The starting design was a 74-residue minibinder with two helices, set against GMP synthase (glutamine-hydrolyzing) from Pseudomonadota. The target sequence may represent a single domain of the enzyme.

Target: MLFKDEVRKIGKAIGLPSEIVERHPFPGPGLGIRIIGEVNKDRLDKLREADHIFLSELKKQNLYYSASQAYAFYLPVKSVGVVGDNRIYADVIGLRSVNTTDFMTAKATALPHEFVEHVSTRIVNEIDGISRVVYDITSKPPATIEWE

Starting design: HNHWSKSELIDYILEYDIEEQIDYIEYLIEMLDNAIKSDDEDSEKKIKKLLKFLIIAIINLIKLIIKYIKFKNQ

Folding the sequences together gives this model.
Amino acid sequence: MLFKDEVRKIGKAIGLPSEIVERHPFPGPGLGIRIIGEVNKDRLDKLREADHIFLSELKKQNLYYSASQAYAFYLPVKSVGVVGDNRIYADVIGLRSVNTTDFMTAKATALPHEFVEHVSTRIVNEIDGISRVVYDITSKPPATIEWE
Amino acid sequence: HNHWSKSELIDYILEYDIEEQIDYIEYLIEMLDNAIKSDDEDSEKKIKKLLKFLIIAIINLIKLIIKYIKFKNQ
Repeated sequence: MLFKDEVRKIGKAIGLPSEIVERHPFPGPGLGIRIIGEVNKDRLDKLREADHIFLSELKKQNLYYSASQAYAFYLPVKSVGVVGDNRIYADVIGLRSVNTTDFMTAKATALPHEFVEHVSTRIVNEIDGISRVVYDITSKPPATIEWE
Repeated sequence: HNHWSKSELIDYILEYDIEEQIDYIEYLIEMLDNAIKSDDEDSEKKIKKLLKFLIIAIINLIKLIIKYIKFKNQ
């Protein structure tokens, strides 16, 4: 408890607004709330790998800014895909990246289309059990940054 | 194979969140170092912004560590 209070004092001494000091951190919400449904190891492993692909590609293109939140999330909604000659029904990965200046509003990052397409291709090819990728373009408001 | 217990899943999540926060802090430090060395017109503004986010990131890392310690003590 005392250590938490001292950290809070450091934030105030540097002159950061209280809204900034008390807000959730970049890169985004915790891993567990990024799964929109039942949490299990299989889904955590897939989500972790998808998140790693997304963030590493963002860093490579210098799109991983300190002002943005960026993360992958997991939608356990079966969607049709194709592997070889067969149809499969697998889960969906969502991508979220936002820019904010006041932490009360946020706009979806205008990521280059070719970048998002490249990330999506890597995710579907490299992670078994993922058939589709979506990008959340919704601003805050009306949405929140996190899905849960 | 075996389904993980709720406790094992929470441990997995907290470890990942801590590791991710550390990686983010390391990235911010690298960007800050680059901004300090840069002869950019906006270097001063960029440095101030990076310092703000670095401090917030450190505060959040401490919160995550406290949460993890509390979890381990249950």

All structures here were computed, and the effect of each sequence change was inferred from the predicted interface rather than measured.

The binder's first helix made most of the contacts. Near the N-terminus, W4 and L9 rested on target K41 and N40. Binder Y12, I13 and Y16 covered a patch formed by target L31, G32, L44 and R48, and the tyrosines hydrogen-bonded to target D45 and D51. Binder D17 hydrogen-bonded to the backbone of target L31, while binder E19 and E20 formed salt bridges with target R48 and R34. Further along, binder Y24 and Y27 lay against target F26, K59 and Y64. On the second helix, F53, I55 and I56 met target F103, L16 and I20, respectively.

Each mutant was made from, and compared with, the best design up to that point, called the reference.

## Mutant 1: L9K, I13R

The L9K, I13R mutant was predicted to bind far more weakly than the reference, the starting design. Binder L9 had rested on target N40, and binder I13 on target G32 and L44. With long, positively charged side chains at both positions, no reliable binding mode emerged. Arginine was probably a poor match for a close, nonpolar contact, and the lysine may have been repelled by nearby target K41, but their effects could not be separated.

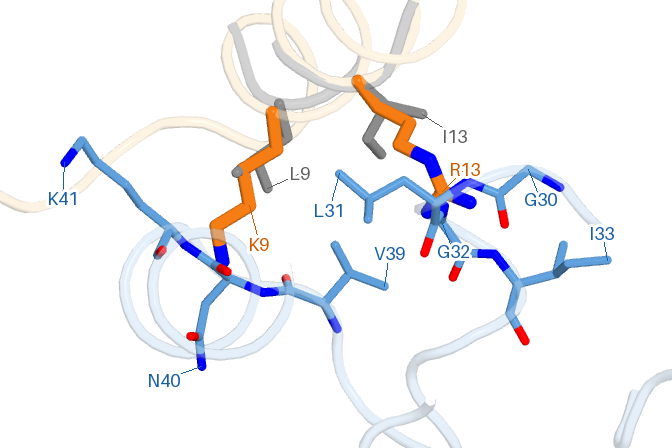
I13R and L9K laid onto the earlier design's pose near target G32, N40 and K41, with old side chains gray, new ones orange and target residues blue. Dashes in these pictures mark polar contacts in a single prediction; the text goes by what most predictions agree on, which may be fewer bonds.

## Mutant 2: Y12E, Y27F, L50F, K52W

The modelled interaction of the Y12E, Y27F, L50F, K52W mutant lost strength against the reference. Binder Y12 had covered target L31 and L44 and hydrogen-bonded to target D45. Glutamate exchanged all this for a salt bridge with target R48, while binder E19 lost its own bridge to that arginine. Binder F27 kept target Y64 but traded K59 for Y65, and positions 50 and 52 had no lasting contact before or after.

The binder also shifted, bringing its F53 and I56 against target P25. Losing the ring at position 12 was a plausible cause of the decline, though it was not isolated here.

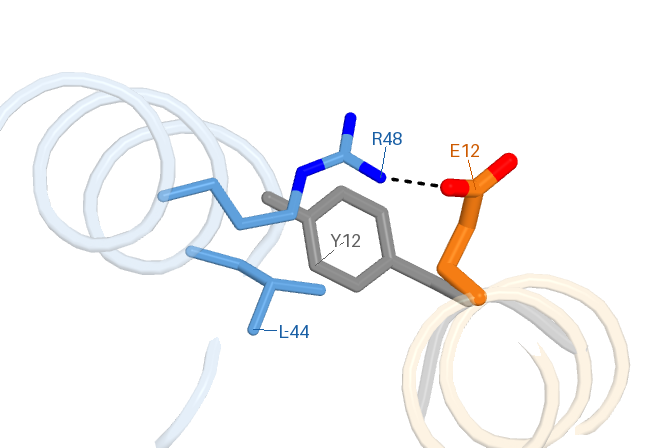
Y12E beside target L44 and R48, with the old binder laid onto the new pose.

## Mutant 3: F53R

As a result of F53R, predicted affinity increased. The phenylalanine, on the binder's second helix, had leaned on target F103. Arginine instead lay against target F26 and Y65 and hydrogen-bonded to the Y65 backbone, and binder L28 also came into contact with Y65. Arginine can lay its chain and flat guanidinium group along aromatic rings while donating hydrogen bonds, which probably suited this mix of rings and exposed backbone. F53R was carried forward.

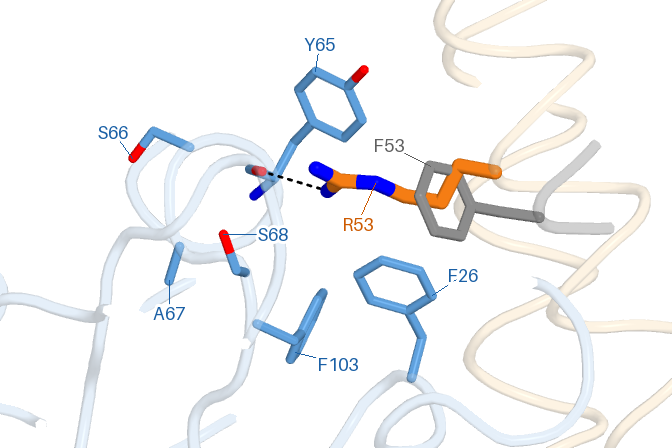
F53R with target F26, Y65 and F103.

## Mutant 4: A57S

A57S left predicted affinity severely compromised. Binder A57, on the second helix, had made no consistent contact with the target, yet the serine mutant could not be placed with confidence. The contacts offered no explanation for so large an effect from an added hydroxyl. The reference kept its alanine.

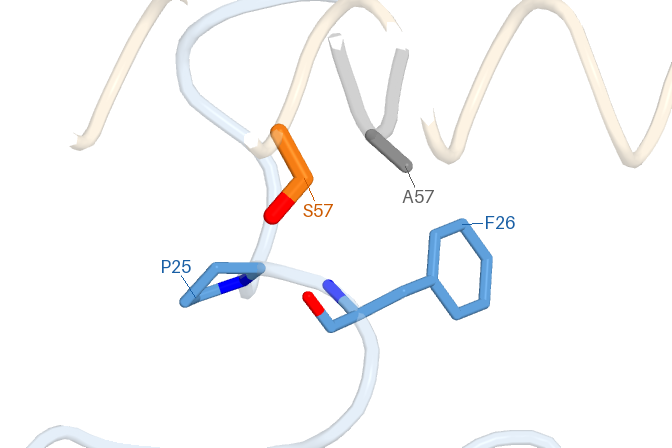
A57S laid onto the earlier design's pose, near target P25 and F26.

## Mutant 5: Y12H

With Y12H, the binder was predicted to grip the target less well. In the reference, Y12 lay against target L31, L44 and R48 and hydrogen-bonded to target D45. Histidine kept L44 and R48 and hydrogen-bonded to the latter, but reached neither L31 nor D45. The contacts of binder L9 with target K41 and binder L28 with target Y65 also disappeared.

This substitution isolated position 12 and agreed with the earlier loss that included Y12E. Tyrosine apparently had the size to cover the leucines and still deliver a hydroxyl to the aspartate, so it stayed.

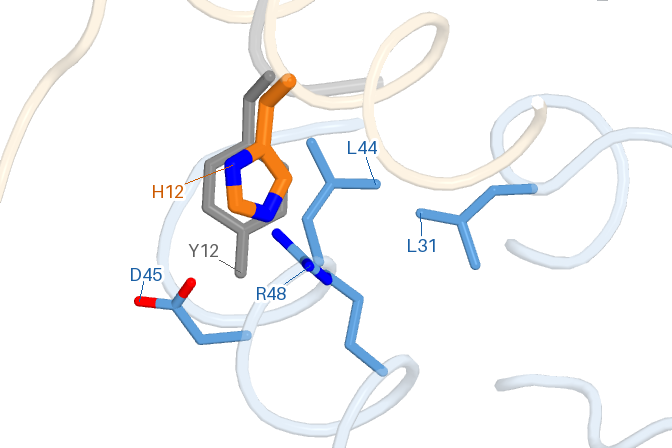
Y12H among target L31, L44, D45 and R48.

## Mutant 6: Y12E, D17K, E26V, L50M

Against the reference, the Y12E, D17K, E26V, L50M mutant was expected to bind much more weakly. No dependable pose was found. Besides removing the Y12 ring, it replaced binder D17, which had sat on target G30 and hydrogen-bonded to the backbone of target L31. Lysine cannot accept a hydrogen bond from a backbone amide as aspartate can. Binder L50 had lain on target Y65, while binder E26 had no regular partner. Disrupting positions 12 and 17 together was a likely cause, although the others could not be excluded.

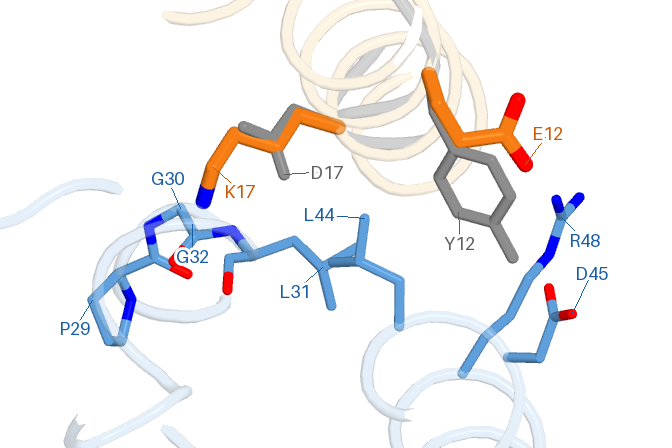
Y12E and D17K laid onto the earlier design's pose, near target G30, L31, L44, D45 and R48.

## Mutant 7: E41P, K49D

The computed interaction of the E41P, K49D mutant gained strength over the reference. Binder K49 had only grazed target Y65, whereas aspartate hydrogen-bonded to it. Binder K46 also settled against Y65, as binder L28 lost contact with it. Position 41, in the loop between the binder's helices, stayed clear of the target, though proline may have stiffened that turn. The new hydrogen bond was the more visible explanation, but neither substitution was tested alone. Both entered the reference.

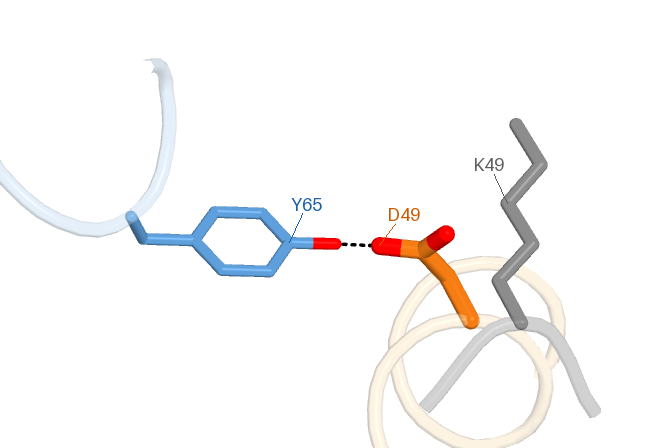
K49D beside target Y65.

## Mutant 8: I29Q

After I29Q, predicted affinity held about level. Neither isoleucine nor glutamine at this position on the binder's first helix kept any contact with the target, which probably explained why a polar replacement mattered so little. It was not carried forward.

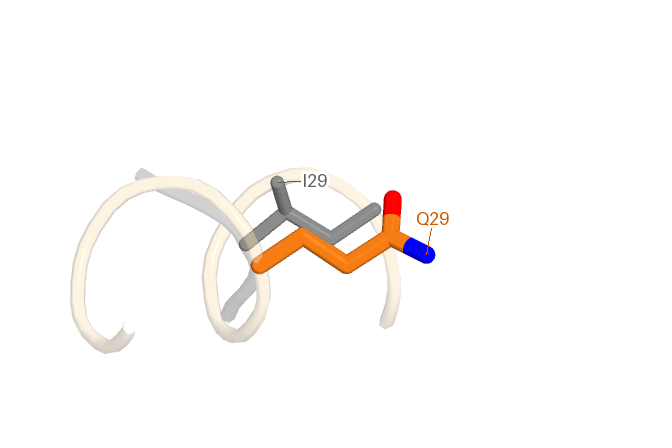
I29Q, with no target residue close enough to be drawn.

## Mutant 9: E19T

Predicted affinity was essentially unaltered by E19T. Binder E19 had formed a salt bridge with target R48, and the short, neutral threonine made no lasting contact. The bridge therefore seemed to add little, perhaps because exposed charges are already well solvated and binder Y12 and Y16 also engaged R48. The reference retained E19.

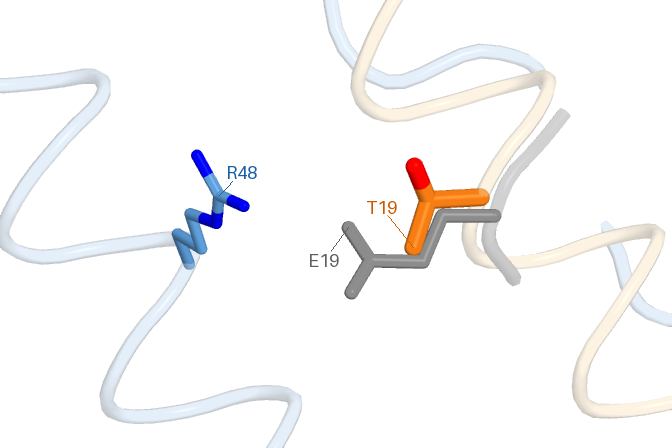
E19T near target R48.

## Mutant 10: H1D, K6E, K52F, K63L

With H1D, K6E, K52F and K63L, the binder gripped the target better in the prediction. Binder K52 had lacked a steady partner, but phenylalanine lay against target I20 and H24, extending the second helix's nonpolar contact. Binder K63 had rested on target F3 and V7, whereas leucine only brushed V7 and V21. Binder D1 came lightly against target K41, and position 6 remained out of contact.

F52 offered the clearest structural gain, although the set also made the binder more negative and no substitution could be credited alone. All four were carried forward.

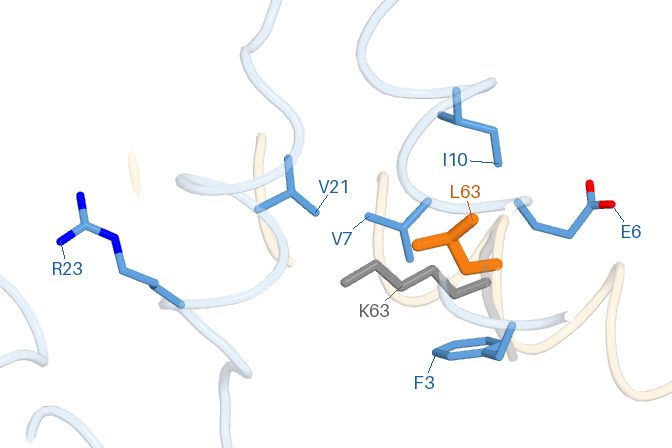
K63L near target F3, V7, I10 and V21.

## Mutant 11: E20Q, Q21N, D23E, Y24L

The E20Q, Q21N, D23E, Y24L mutant was a weaker predicted binder than the reference. Neutralizing binder E20 removed its unfavorable proximity to target D51, but also its salt bridge with target R34 and its close fit on target P27. Binder N21, shorter than glutamine, lost the hydrogen bond to the backbone of target F26. Binder L24 kept the tyrosine's partners, target F26, P27 and Y64, and position 23 still just skimmed target K59.

The pose moved, and binder F52, R53 and I56 lost contact with target H24, F26 and V21, respectively. Binder K70 gained target I14. The cost may have been spread over both helices, and the set was dropped.

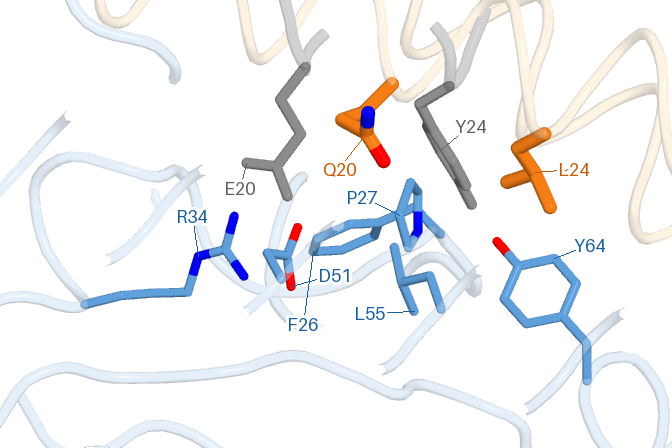
Y24L and E20Q with target F26, P27, R34, D51 and Y64.

## Mutant 12: N2R, I13D, D49Y, F52S

The predicted interaction of the N2R, I13D, D49Y, F52S mutant lost a great deal of strength against the reference. Binder D13 left the isoleucine's place on target G32 and L44 and moved to target G30 and the L31 backbone. The binder shifted, and its L9 came away from target V39, N40 and K41. Binder R2 lost the hydrogen bond to the backbone of target D42, binder Y49 lost the one to target Y65, and binder S52 no longer reached target I20 or H24.

New contacts from binder W4, Y12 and Y16 evidently did not compensate. As with I13R, a charge at position 13 accompanied a large loss, but again alongside other substitutions.

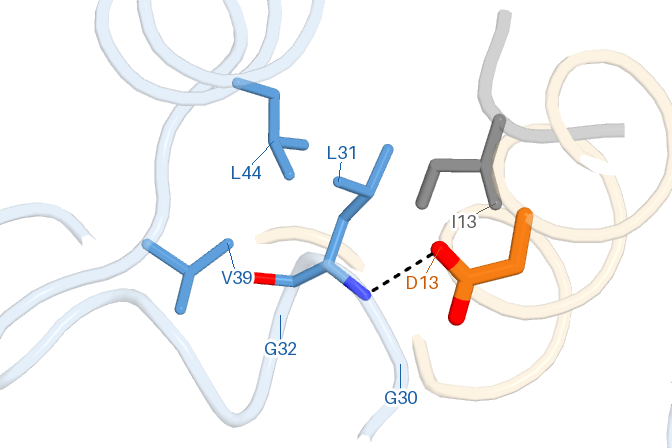
I13D near target G30, L31, G32 and L44.

## Mutant 13: Y16H, E20D

Following Y16H and E20D, expected affinity stayed about the same. Binder H16 gave up target L31 and D51 but remained against target R48 and hydrogen-bonded to it. Binder D20 lost target P27 and the salt bridge with target R34, while still lying near the like charge of target D51. The binder's E19 salt bridge was also lost.

Meanwhile, binder D17 settled on target L31 and binder N60 hydrogen-bonded to the backbone of target F26. These gains may have offset the losses, or positions 16 and 20 may simply have been tolerant. Neither substitution was kept.

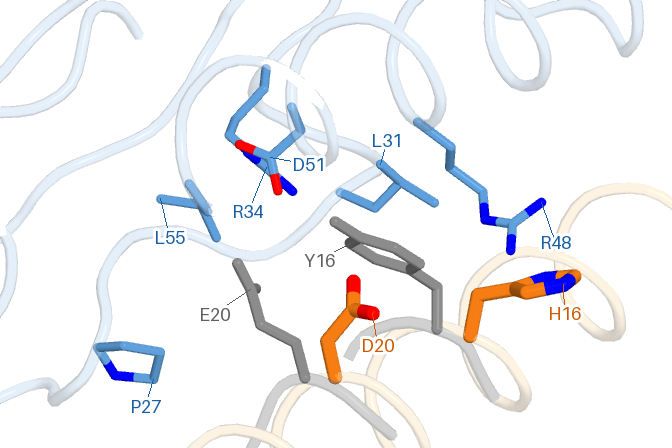
Y16H and E20D among target P27, L31, R34, R48 and D51.

## Mutant 14: L50K, L63V

L50K with L63V sharply compromised modelled affinity. Binder K50 lay on target Y65 as leucine had, and binder V63 lost what had been only light contact with target V7 and V21. Elsewhere, binder K46, F52 and R53 separated from target Y65, H24 and F26, respectively, although binder L28 and R53 made new contacts with Y65. The second helix may have been less well seated, but the local changes did not account for the size of the drop. Both leucines stayed.

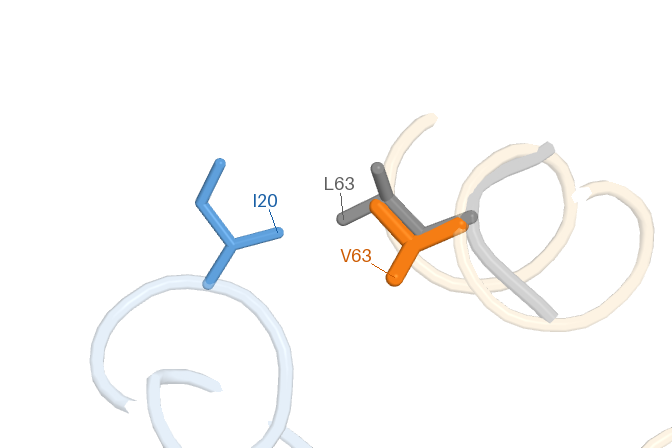
L63V near target I20, with the old binder laid onto the new pose.

## Mutant 15: A57S

With A57S, the current reference was predicted to grip the target better. Alanine had made no regular contact, and serine only just reached target F26, too little to explain the gain. The same substitution had been very damaging in mutant 4, before the changes at binder positions 1, 6, 41, 49, 52 and 63. Its effect may have depended on that background, or partly reflected variability in the predictions. A57S was carried forward.

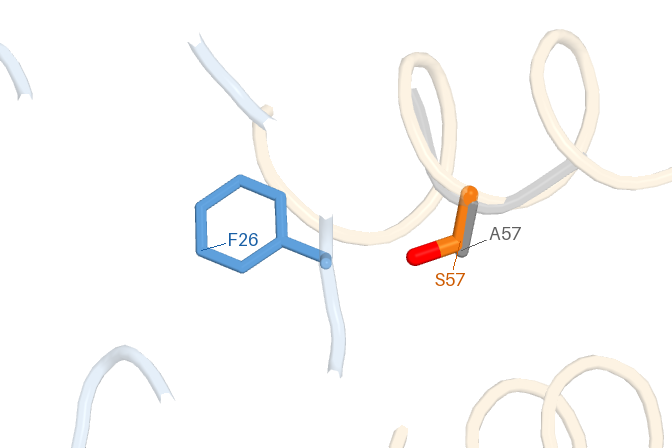
A57S beside target F26.

## Mutant 16: S43A, I55S

The S43A, I55S mutant and the reference were predicted to bind about equally. Binder position 43 stayed away from the target, and position 55 only grazed target L16 as either isoleucine or serine, suggesting that it had become peripheral. Binder N60 lost its hydrogen bond to the backbone of target H24, and binder L63 its contact with target I10, without evident cost. The reference was unchanged.

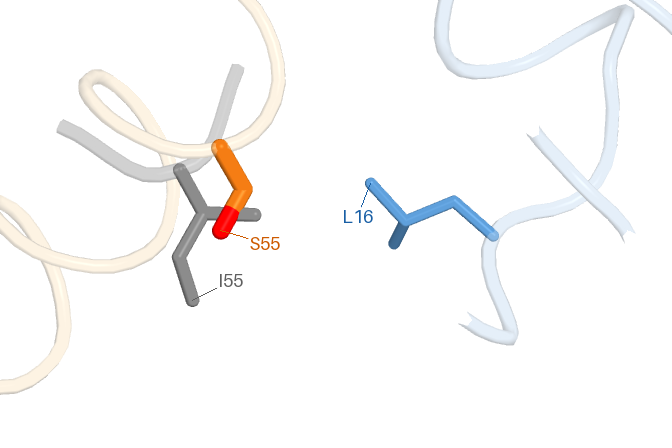
I55S near target L16.

## Mutant 17: L9S, Y24K

As a result of L9S and Y24K, computed affinity fell steeply. Binder L9 had spanned target V39, N40 and K41, whereas serine only brushed V39. Binder K24 kept target Y64 but left F26 and P27. Binder E20 also lost target P27, and binder Q21 and Y27 lost their hydrogen bonds to the backbone of target F26 and Y65.

New contacts from binder N2, W4 and Y16 did not make up the difference. Removing nonpolar bulk at two separate points probably loosened the first helix, though the share of each was unknown. Neither substitution was kept.

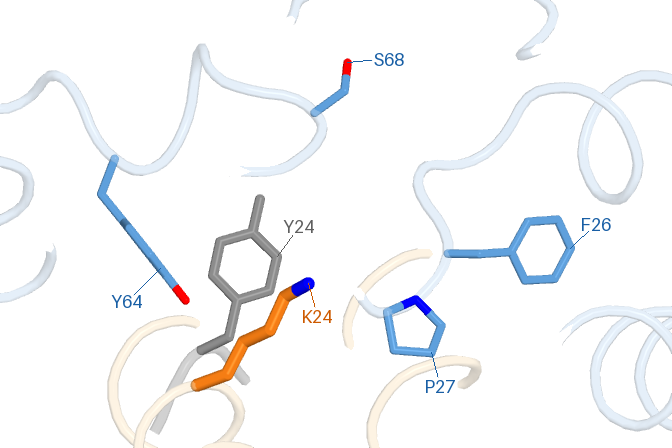
Y24K with target F26, P27 and Y64.

## The best design

The best design was mutant 15, carrying H1D, K6E, E41P, K49D, K52F, F53R, A57S and K63L. It was predicted to bind far better than the starting design, with a confidently modelled interface.

Final design: DNHWSESELIDYILEYDIEEQIDYIEYLIEMLDNAIKSDDPDSEKKIKDLLFRLIISIINLILLIIKYIKFKNQ

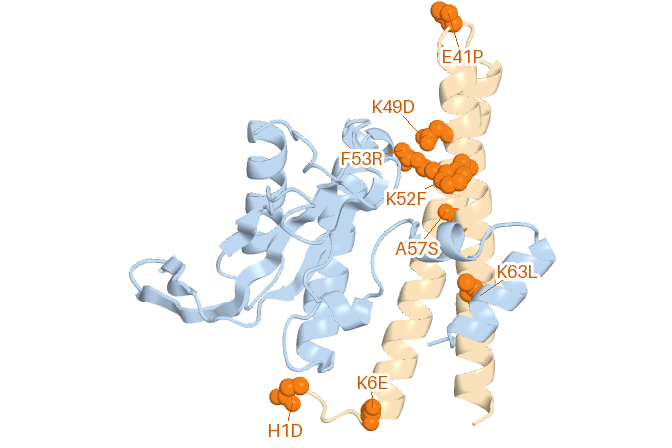
The whole final complex, with the target pale blue, the binder pale orange and side chains that differ from the start as orange spheres.

## What the target wanted

The predictions favored keeping the first helix's contact face intact. The clearest case was binder Y12, whose ring covered target L31 and L44 while its hydroxyl reached D45. They also favored nonpolar bulk at binder 9, 13 and 24, against target V39 to K41, G32 and L44, and F26 and P27, respectively, and a hydrogen-bond acceptor at binder 17 for the target L31 backbone. Those positions were changed only in combinations.

On the second helix, the best-supported gain was arginine at 53, lying on target F26 and Y65 and bonding to nearby backbone. Aspartate at 49 for target Y65, phenylalanine at 52 for target I20 and H24, and leucine at 63 for target V7 and I10 were favored as parts of sets. Serine at 57 helped only in the later background. Binder positions 19, 29, 43 and 55 tolerated the substitutions tried, as did 16 and 20 when changed together.

The predictions argued against smaller side chains at binder 12 and, less directly, against charges at 9, 13 and 24, serine at 9, lysine at 17, and L50K combined with L63V. Overall, they favored side chains that both covered the target's nonpolar surface and hydrogen-bonded at its edge.